Nanobody design against a Fe2+/Zn2+ uptake regulation protein from Eubacteriales

Target sequence: MNYSKQRETIYKILSGTKSHPTAEWIYEETKKVLPSVSLGTVYRNLGMLETAGLVKKVSTTLDTEHYDADVSPHAHFVCLKCGRIFDIFCDFDEVNKAATLKGFRTLSAELTATGCCPDCAHQIDTSDGLSSENI

Starting nanobody, numbered sequentially along the chain: QVQLVESGGGLVQAGGSLRLSCAASGFTGLIVYMAWYRQAPGKEREWVAAINTFNGVPRYADSVKGRFTISRDNAKNTVYLQMNSLKPEDTAVYYCNVRTLSDDSGRPEYWGQGTQVTVSA

The two are predicted to dock like this:
């Protein structure tokens, strides 16, 4: 059996979170289980998992790459204030219908929205300085 | 030799049920992702449901949520699609999709030959 313990461990760690982590976060978690693993090995295995269709990079405007083991069709929301990435579960059938009406054959579709998450929107409202009390 | 064999398709009246199965055999890599896709005549293949075998979490397309259930029998290396409350728009060829963890030399993704599901009004 052609099997990589390192690749299985990395995939298991990534499958266990919804935070859309960076490779560095995955590396730190993987070191807890496989102390001799290198960051370079983590990047190589993430690349292989991406090629296998088991992992994807989240399309973002952030400086660092973020990863997702949920390869089912869904969208993401990127908070430009805190950098967190959230899942948005929506139906992509309308994209395929529109493309088909124009004669295109859709192989994949991605949607990433950007803006402000609820926590950051609340913090902005509070930090505008007009509240009579901090509650 | 790697094989994915779908079965359980057929003709059924609207409101009826079918259970598809996909038996996986001959794999050298660890199966970690099992999914169903479908393709209606004149349309692109679309994702229907998937299950990650490490966390067991199923995912469904909105068009089938509440009507279809994906499940897996680990002992038989088989994935199932229970399809209830079938509608004519569910008519398609249904394909099994399997993805594996493999080393640098292995093939990561496999497709079955498909099984026809026809739902009459």
């Amino acid at each position: 059996m052609n099997y990589s313990k390192q690749r299985e461990t990395i995939y298991k760690i990534l499958s266990g979170t919804k935070s859309h982590p960076t490779a560095e976060w995955i590396y730190e978690e993987t070191k807890k289980v496989l102390p001799s693993v290198s960051l370079g090995t983590v990047y190589r295995n993430l690349g292989m998992l991406e090629t296998a269709g088991l992992v994807k990079k989240v399309s973002t405007t952030l400086d660092t790459e973020h990863y997702d083991a949920d390869v089912s069709p869904h969208a993401h929301f990127v908070c430009l204030k805190c950098g967190r990435i959230f899942d948005i579960f929506c139906d992509f059938d309308e994209v395929n219908k529109a493309a088909t009406l124009k004669g295109f054959r859709t192989l994949s579709a991605e949607l990433t929205a950007t803006g402000c998450c609820p926590d950051c929107a609340h913090q902005i409202d509070t930090s505008d300085g007009l509240s009579s009390e901090n509650i | 030799q790697v094989q994915l064999v779908e079965s359980g398709g057929g003709l059924v009246q609207a409101g009826g049920s079918l259970r598809l199965s996909c038996a996986a055999s001959g794999f050298t890599g660890l199966i970690v992702y099992m999914a169903w896709y479908r393709q209606a005549p004149g349309k692109e293949r679309e994702w229907v449901a998937a299950i990650n075998t490490f966390n067991g979490v199923p995912r469904y397309a909105d068009s089938v949520k509440g009507r279809f259930t994906i499940s897996r029998d680990n002992a038989k290396n088989t994935v199932y699609l229970q399809m209830n409350s079938l509608k004519p728009e569910d008519t398609a060829v249904y394909y099994c999709n399997v993805r594996t963890l493999s080393d640098d030399s292995g093939r990561p993704e496999y497709w079955g030959q498909g099984t026809q599901v026809t739902v009459s009004a």

All structures and binding outcomes here are computed predictions, not measurements.

1. What do T28V in CDR1 and V32D in the same loop do? Result: The design ranks worse than the start, which remains the working design. Thr28 has no lasting target contact, while Val32 rests against the target's Tyr11 and Leu54. The variant cannot be placed reliably. Burying a charge there may be costly, though the edits are not tested separately.

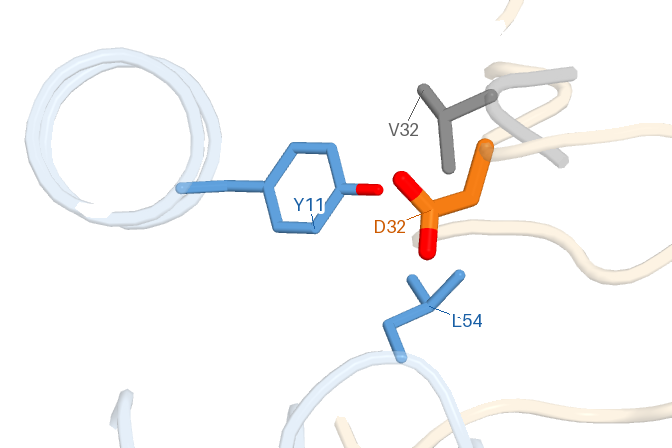
V32D overlaid on the earlier pose near Tyr11 and Leu54, with the old side chain gray, the new one orange and target residues blue. In every panel, a dashed line is a polar contact in that particular model; the text goes by what most predictions agree on, which may be fewer bonds.

2. How do Y33N in CDR1 and R59W in CDR2 fare? Result: They rank worse, and the binding position becomes uncertain. Tyr33 covers the target's Leu54 and Val71; Arg59 forms a salt bridge with its Asp70 and lies along Ser72 and Phe89. Asparagine offers less nonpolar surface and tryptophan lacks the charge, so either could be responsible.

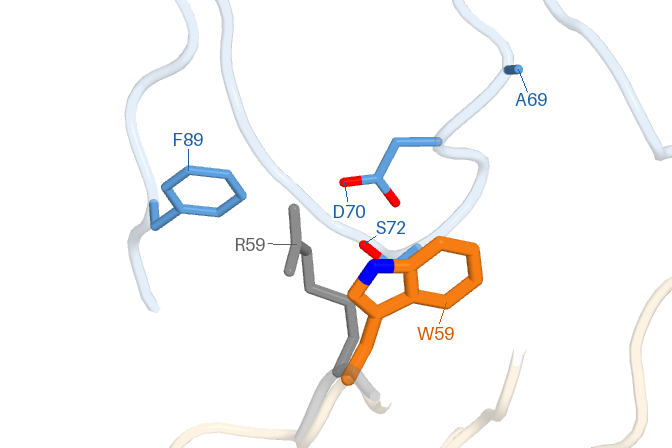
R59W overlaid on the earlier pose near target Asp70, Ser72 and Phe89.

3. What follows from R99L and S105T in CDR3? Result: This design ranks worse. Arg99 lies against the target's Gly53 and Leu54 and hydrogen-bonds to the Gly53 backbone, which a leucine side chain cannot do. Ser105 has no stable contact to lose. The arginine is the likelier loss, but no dependable complex emerges to check this.

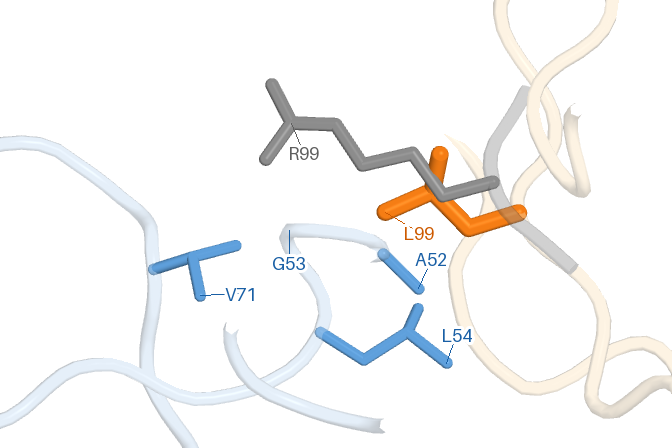
R99L with target Ala52, Gly53, Leu54 and Val71.

4. What happens with T100V and S105G in CDR3? Result: The pair ranks worse, with no clear placement. Thr100 only grazes the target's Ala52 and Leu54, and Ser105 makes no lasting contact, so the contacts do not explain the outcome.

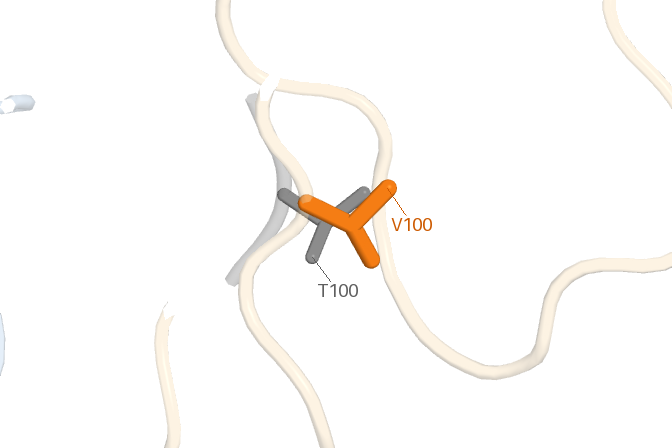
T100V overlaid on the earlier pose, with no target residue close enough to draw.

5. How does S105P fare alone? Result: It ranks about the same and is not kept. Neither serine nor proline holds a target contact. Elsewhere, the binder's Asp103 gains a salt bridge with target Arg7, and Asp62 a hydrogen bond to the target's Asp91 backbone. Possibly offsetting these, Tyr33 leaves target Leu54 and Arg59 nears the like-charged target Lys18.

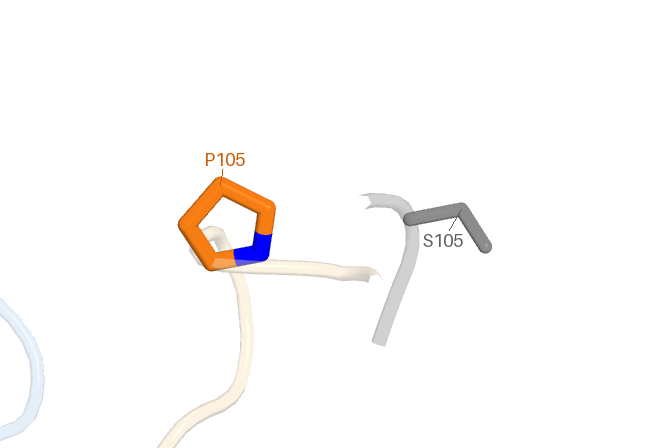
S105P, with the old binder overlaid on the new pose and no target residue close enough to draw.

6. What does L101S in CDR3 do? Result: The design ranks worse and has no trustworthy pose. Leu101 nestles among the target's helical Arg7, Glu8 and Tyr11 and its loop residue Leu54. Small, polar serine probably leaves that space unfilled.

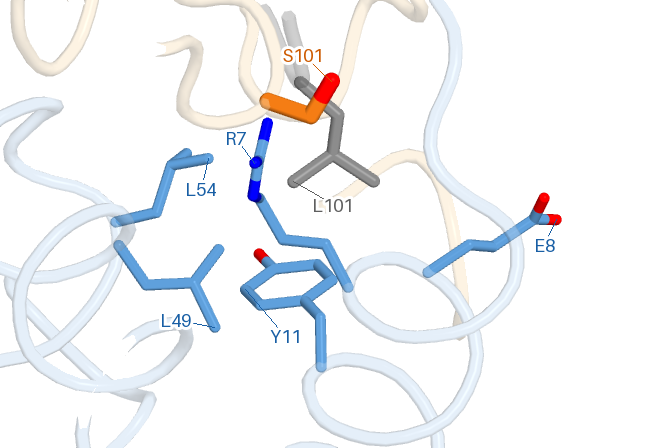
L101S overlaid on the earlier pose near target Arg7, Glu8, Tyr11 and Leu54.

7. What about F54M in CDR2 with R99T in CDR3? Result: Together they rank worse, leaving the complex unresolved. The binder's Phe54 lies across the target helix at Glu8, Tyr11 and Lys12, and flexible methionine lacks its flat face. Threonine is probably too short to replace Arg99's bond to target Gly53. Either loss could matter.

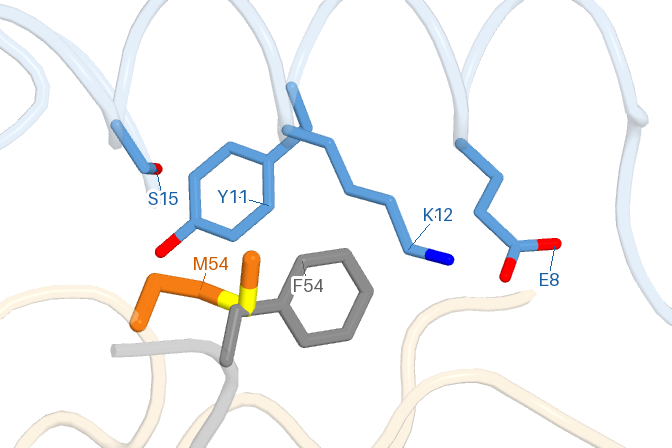
F54M with target Glu8, Tyr11, Lys12 and Ser15.

8. How do L30S in CDR1 and R59I in CDR2 compare? Result: This pair ranks worse, without a reliable placement. Leu30 touches the target's Glu8, and Arg59 pairs with its Asp70. Isoleucine, like tryptophan in design 2, cannot form that salt bridge. This suggests the charge matters, although both designs carry a second edit.

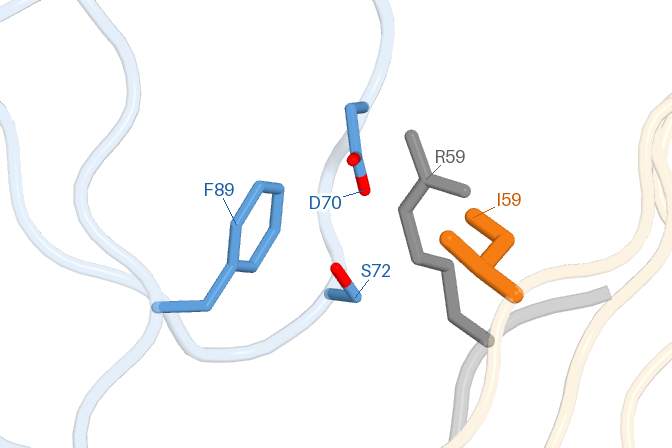
R59I with target Asp70, Ser72 and Phe89.

9. What happens when S105P comes with P108A in CDR3? Result: The design ranks far better and becomes the working design. Pro105 now sits against the target's helical Met48 and Thr51, while Ala108 keeps the old proline's contact with Ala52. The binder's Arg59 adds contact with target Asp70 and a hydrogen bond to the Pro73 backbone, and Asp103 pairs with target Arg7. Since S105P alone is neutral, P108A makes the difference here, perhaps by freeing the loop to bring Pro105 onto the helix.

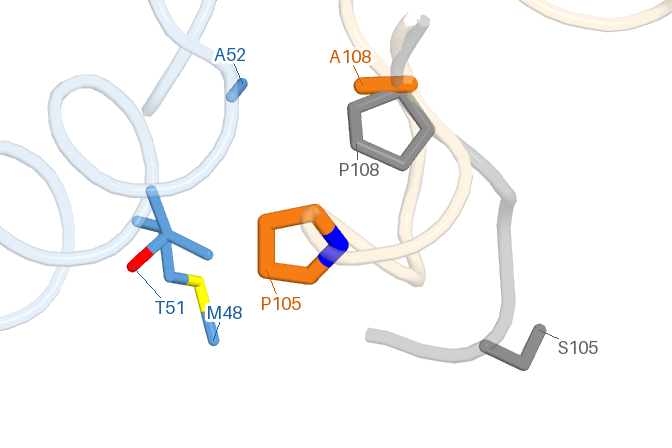
S105P and P108A near target Met48, Thr51 and Ala52, with the old binder overlaid on the new pose.

10. What do S102T and P105D in CDR3 change? Result: The design ranks worse. Ser102's backbone hydrogen bond to target Arg7 gives way to a faint touch from threonine. Asp105 loses proline's contacts with target Met48 and Thr51, plausibly because a charge suits that surface poorly. Arg59 also loses its bond to target Pro73. The edits' shares cannot be separated.

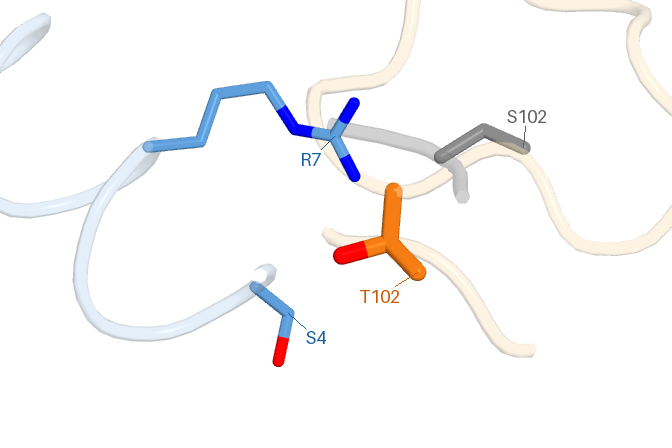
S102T with target Ser4 and Arg7.

11. How does Y33G in CDR1 fare? Result: It ranks far worse, and no convincing complex forms in the model. Glycine removes the ring that covers the target's Leu54 and Val71. Together with the asparagine in design 2, this suggests the position needs a large side chain.

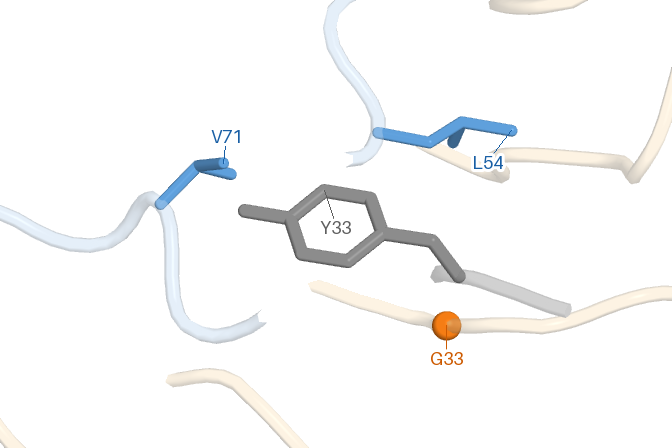
Y33G with target Leu54 and Val71.

12. What follows from L30P in CDR1 and E109N in CDR3? Result: The pair ranks better, and both edits enter the working design. Pro30 only brushes target Glu8, where leucine makes fuller contact. Asn109 just reaches target Ala52, whereas glutamate has no stable contact, and Pro105 also meets Ala52. These small shifts explain little; a stiffer CDR1 or the removed charge might help.

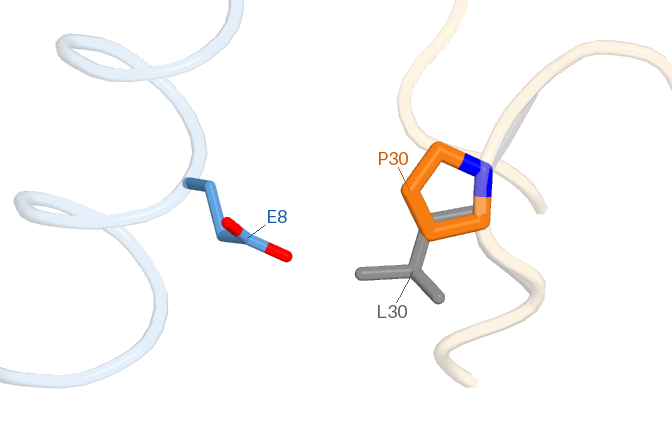
L30P with target Glu8.

13. What about N52G in CDR2 with R99P in CDR3? Result: This design ranks worse. Glycine gives up Asn52's hydrogen bonds to the target's Tyr11 and Ser15. Pro99 touches target Ala52 and Leu54 but loses the bond to Gly53. The binder's Ser102 and Asp103 also release target Arg7, although Leu101 gains a backbone bond to it. The net loss of polar contacts probably contributes.

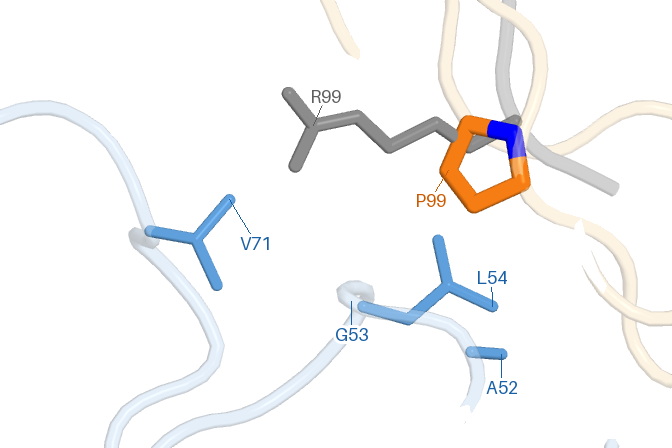
R99P with target Ala52, Gly53, Leu54 and Val71.

14. How do L101Y and A108L in CDR3 fare? Result: They rank far worse, with the binder's position left in doubt. Leu101 sits against target Glu8 in the working design, and Ala108 against target Ala52. Both replacements are larger, so crowding at either site is plausible.

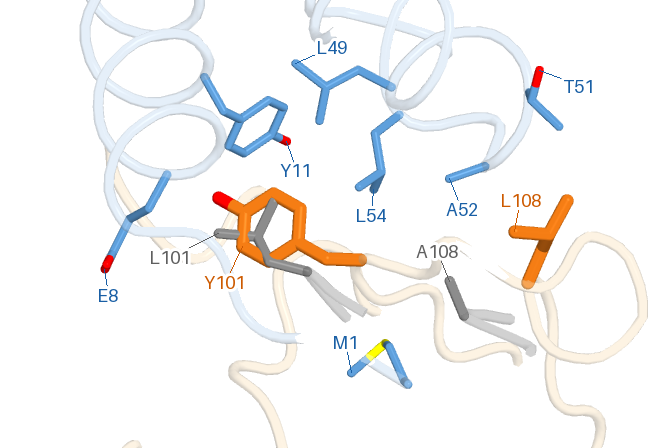
L101Y and A108L with target residues including Glu8, Tyr11, Ala52 and Leu54.

15. What does V32G in CDR1 do? Result: It ranks better and joins the working design. Valine's contacts with target Tyr11 and Leu54 are replaced by a hydrogen bond from the Gly32 backbone to Tyr11. The binder's Tyr33 leaves target Leu54 and hydrogen-bonds to Ser72, while Leu101 reaches target Leu49. Removing the side chain seems to allow a closer fit, which the aspartate in design 1 would not offer.

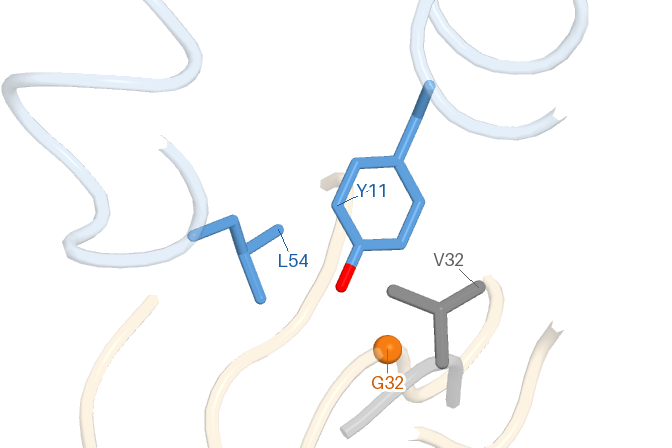
V32G with target Tyr11 and Leu54.

16. What happens with L101D and S102N in CDR3? Result: The design ranks far worse and cannot be positioned with confidence. Leu101 fills the space among the target's Glu8, Tyr11, Leu49 and Leu54, where aspartate would bring a negative charge near Glu8 and nonpolar groups. Ser102 bonds to target Arg7 through its backbone, so asparagine's effect is less clear.

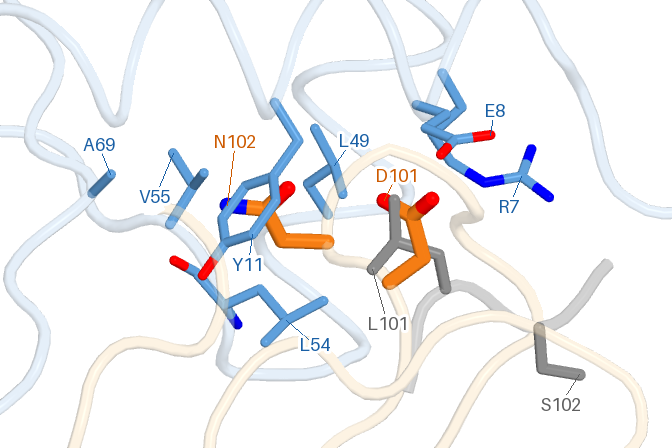
L101D and S102N overlaid on the earlier pose near target Arg7, Glu8, Tyr11, Leu49 and Leu54.

The best overall is design 15, carrying L30P, V32G, S105P, P108A and E109N. It ranks far better than the start and has a confidently predicted interface.

Final sequence: QVQLVESGGGLVQAGGSLRLSCAASGFTGPIGYMAWYRQAPGKEREWVAAINTFNGVPRYADSVKGRFTISRDNAKNTVYLQMNSLKPEDTAVYYCNVRTLSDDPGRANYWGQGTQVTVSA

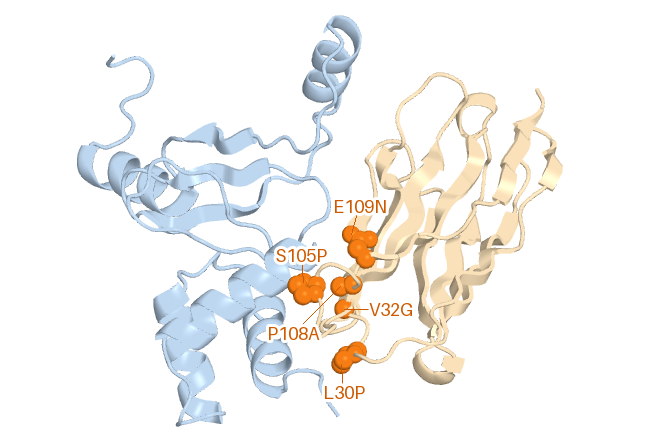
The final complex, with the target pale blue, the binder pale orange and side chains that differ from the start as orange spheres.

The predictions favor a binder that surrounds the target's Tyr11 and Leu54, with a medium-sized nonpolar side chain at Leu101, a ring at Phe54, hydrogen bonding from Asn52 and no side chain at Gly32. The neighboring target loops take the large ring of Tyr33 at Val71 and Ser72, the positive charge of Arg59 at Asp70, and the long hydrogen-bond donor Arg99 at Gly53. Support for keeping Asn52, Phe54, Arg59 and Arg99 comes from contacts and paired edits only.

In CDR3, the predictions favor Pro105 with a small Ala108 against the target helix bearing Met48, Thr51 and Ala52, while the binder's Ser102 and Asp103 hold target Arg7. They argue against stripping Tyr33 or making position 101 small and polar. Less certainly, they disfavor negative charge at 32, 101 or 105 and extra bulk at 101 or 108.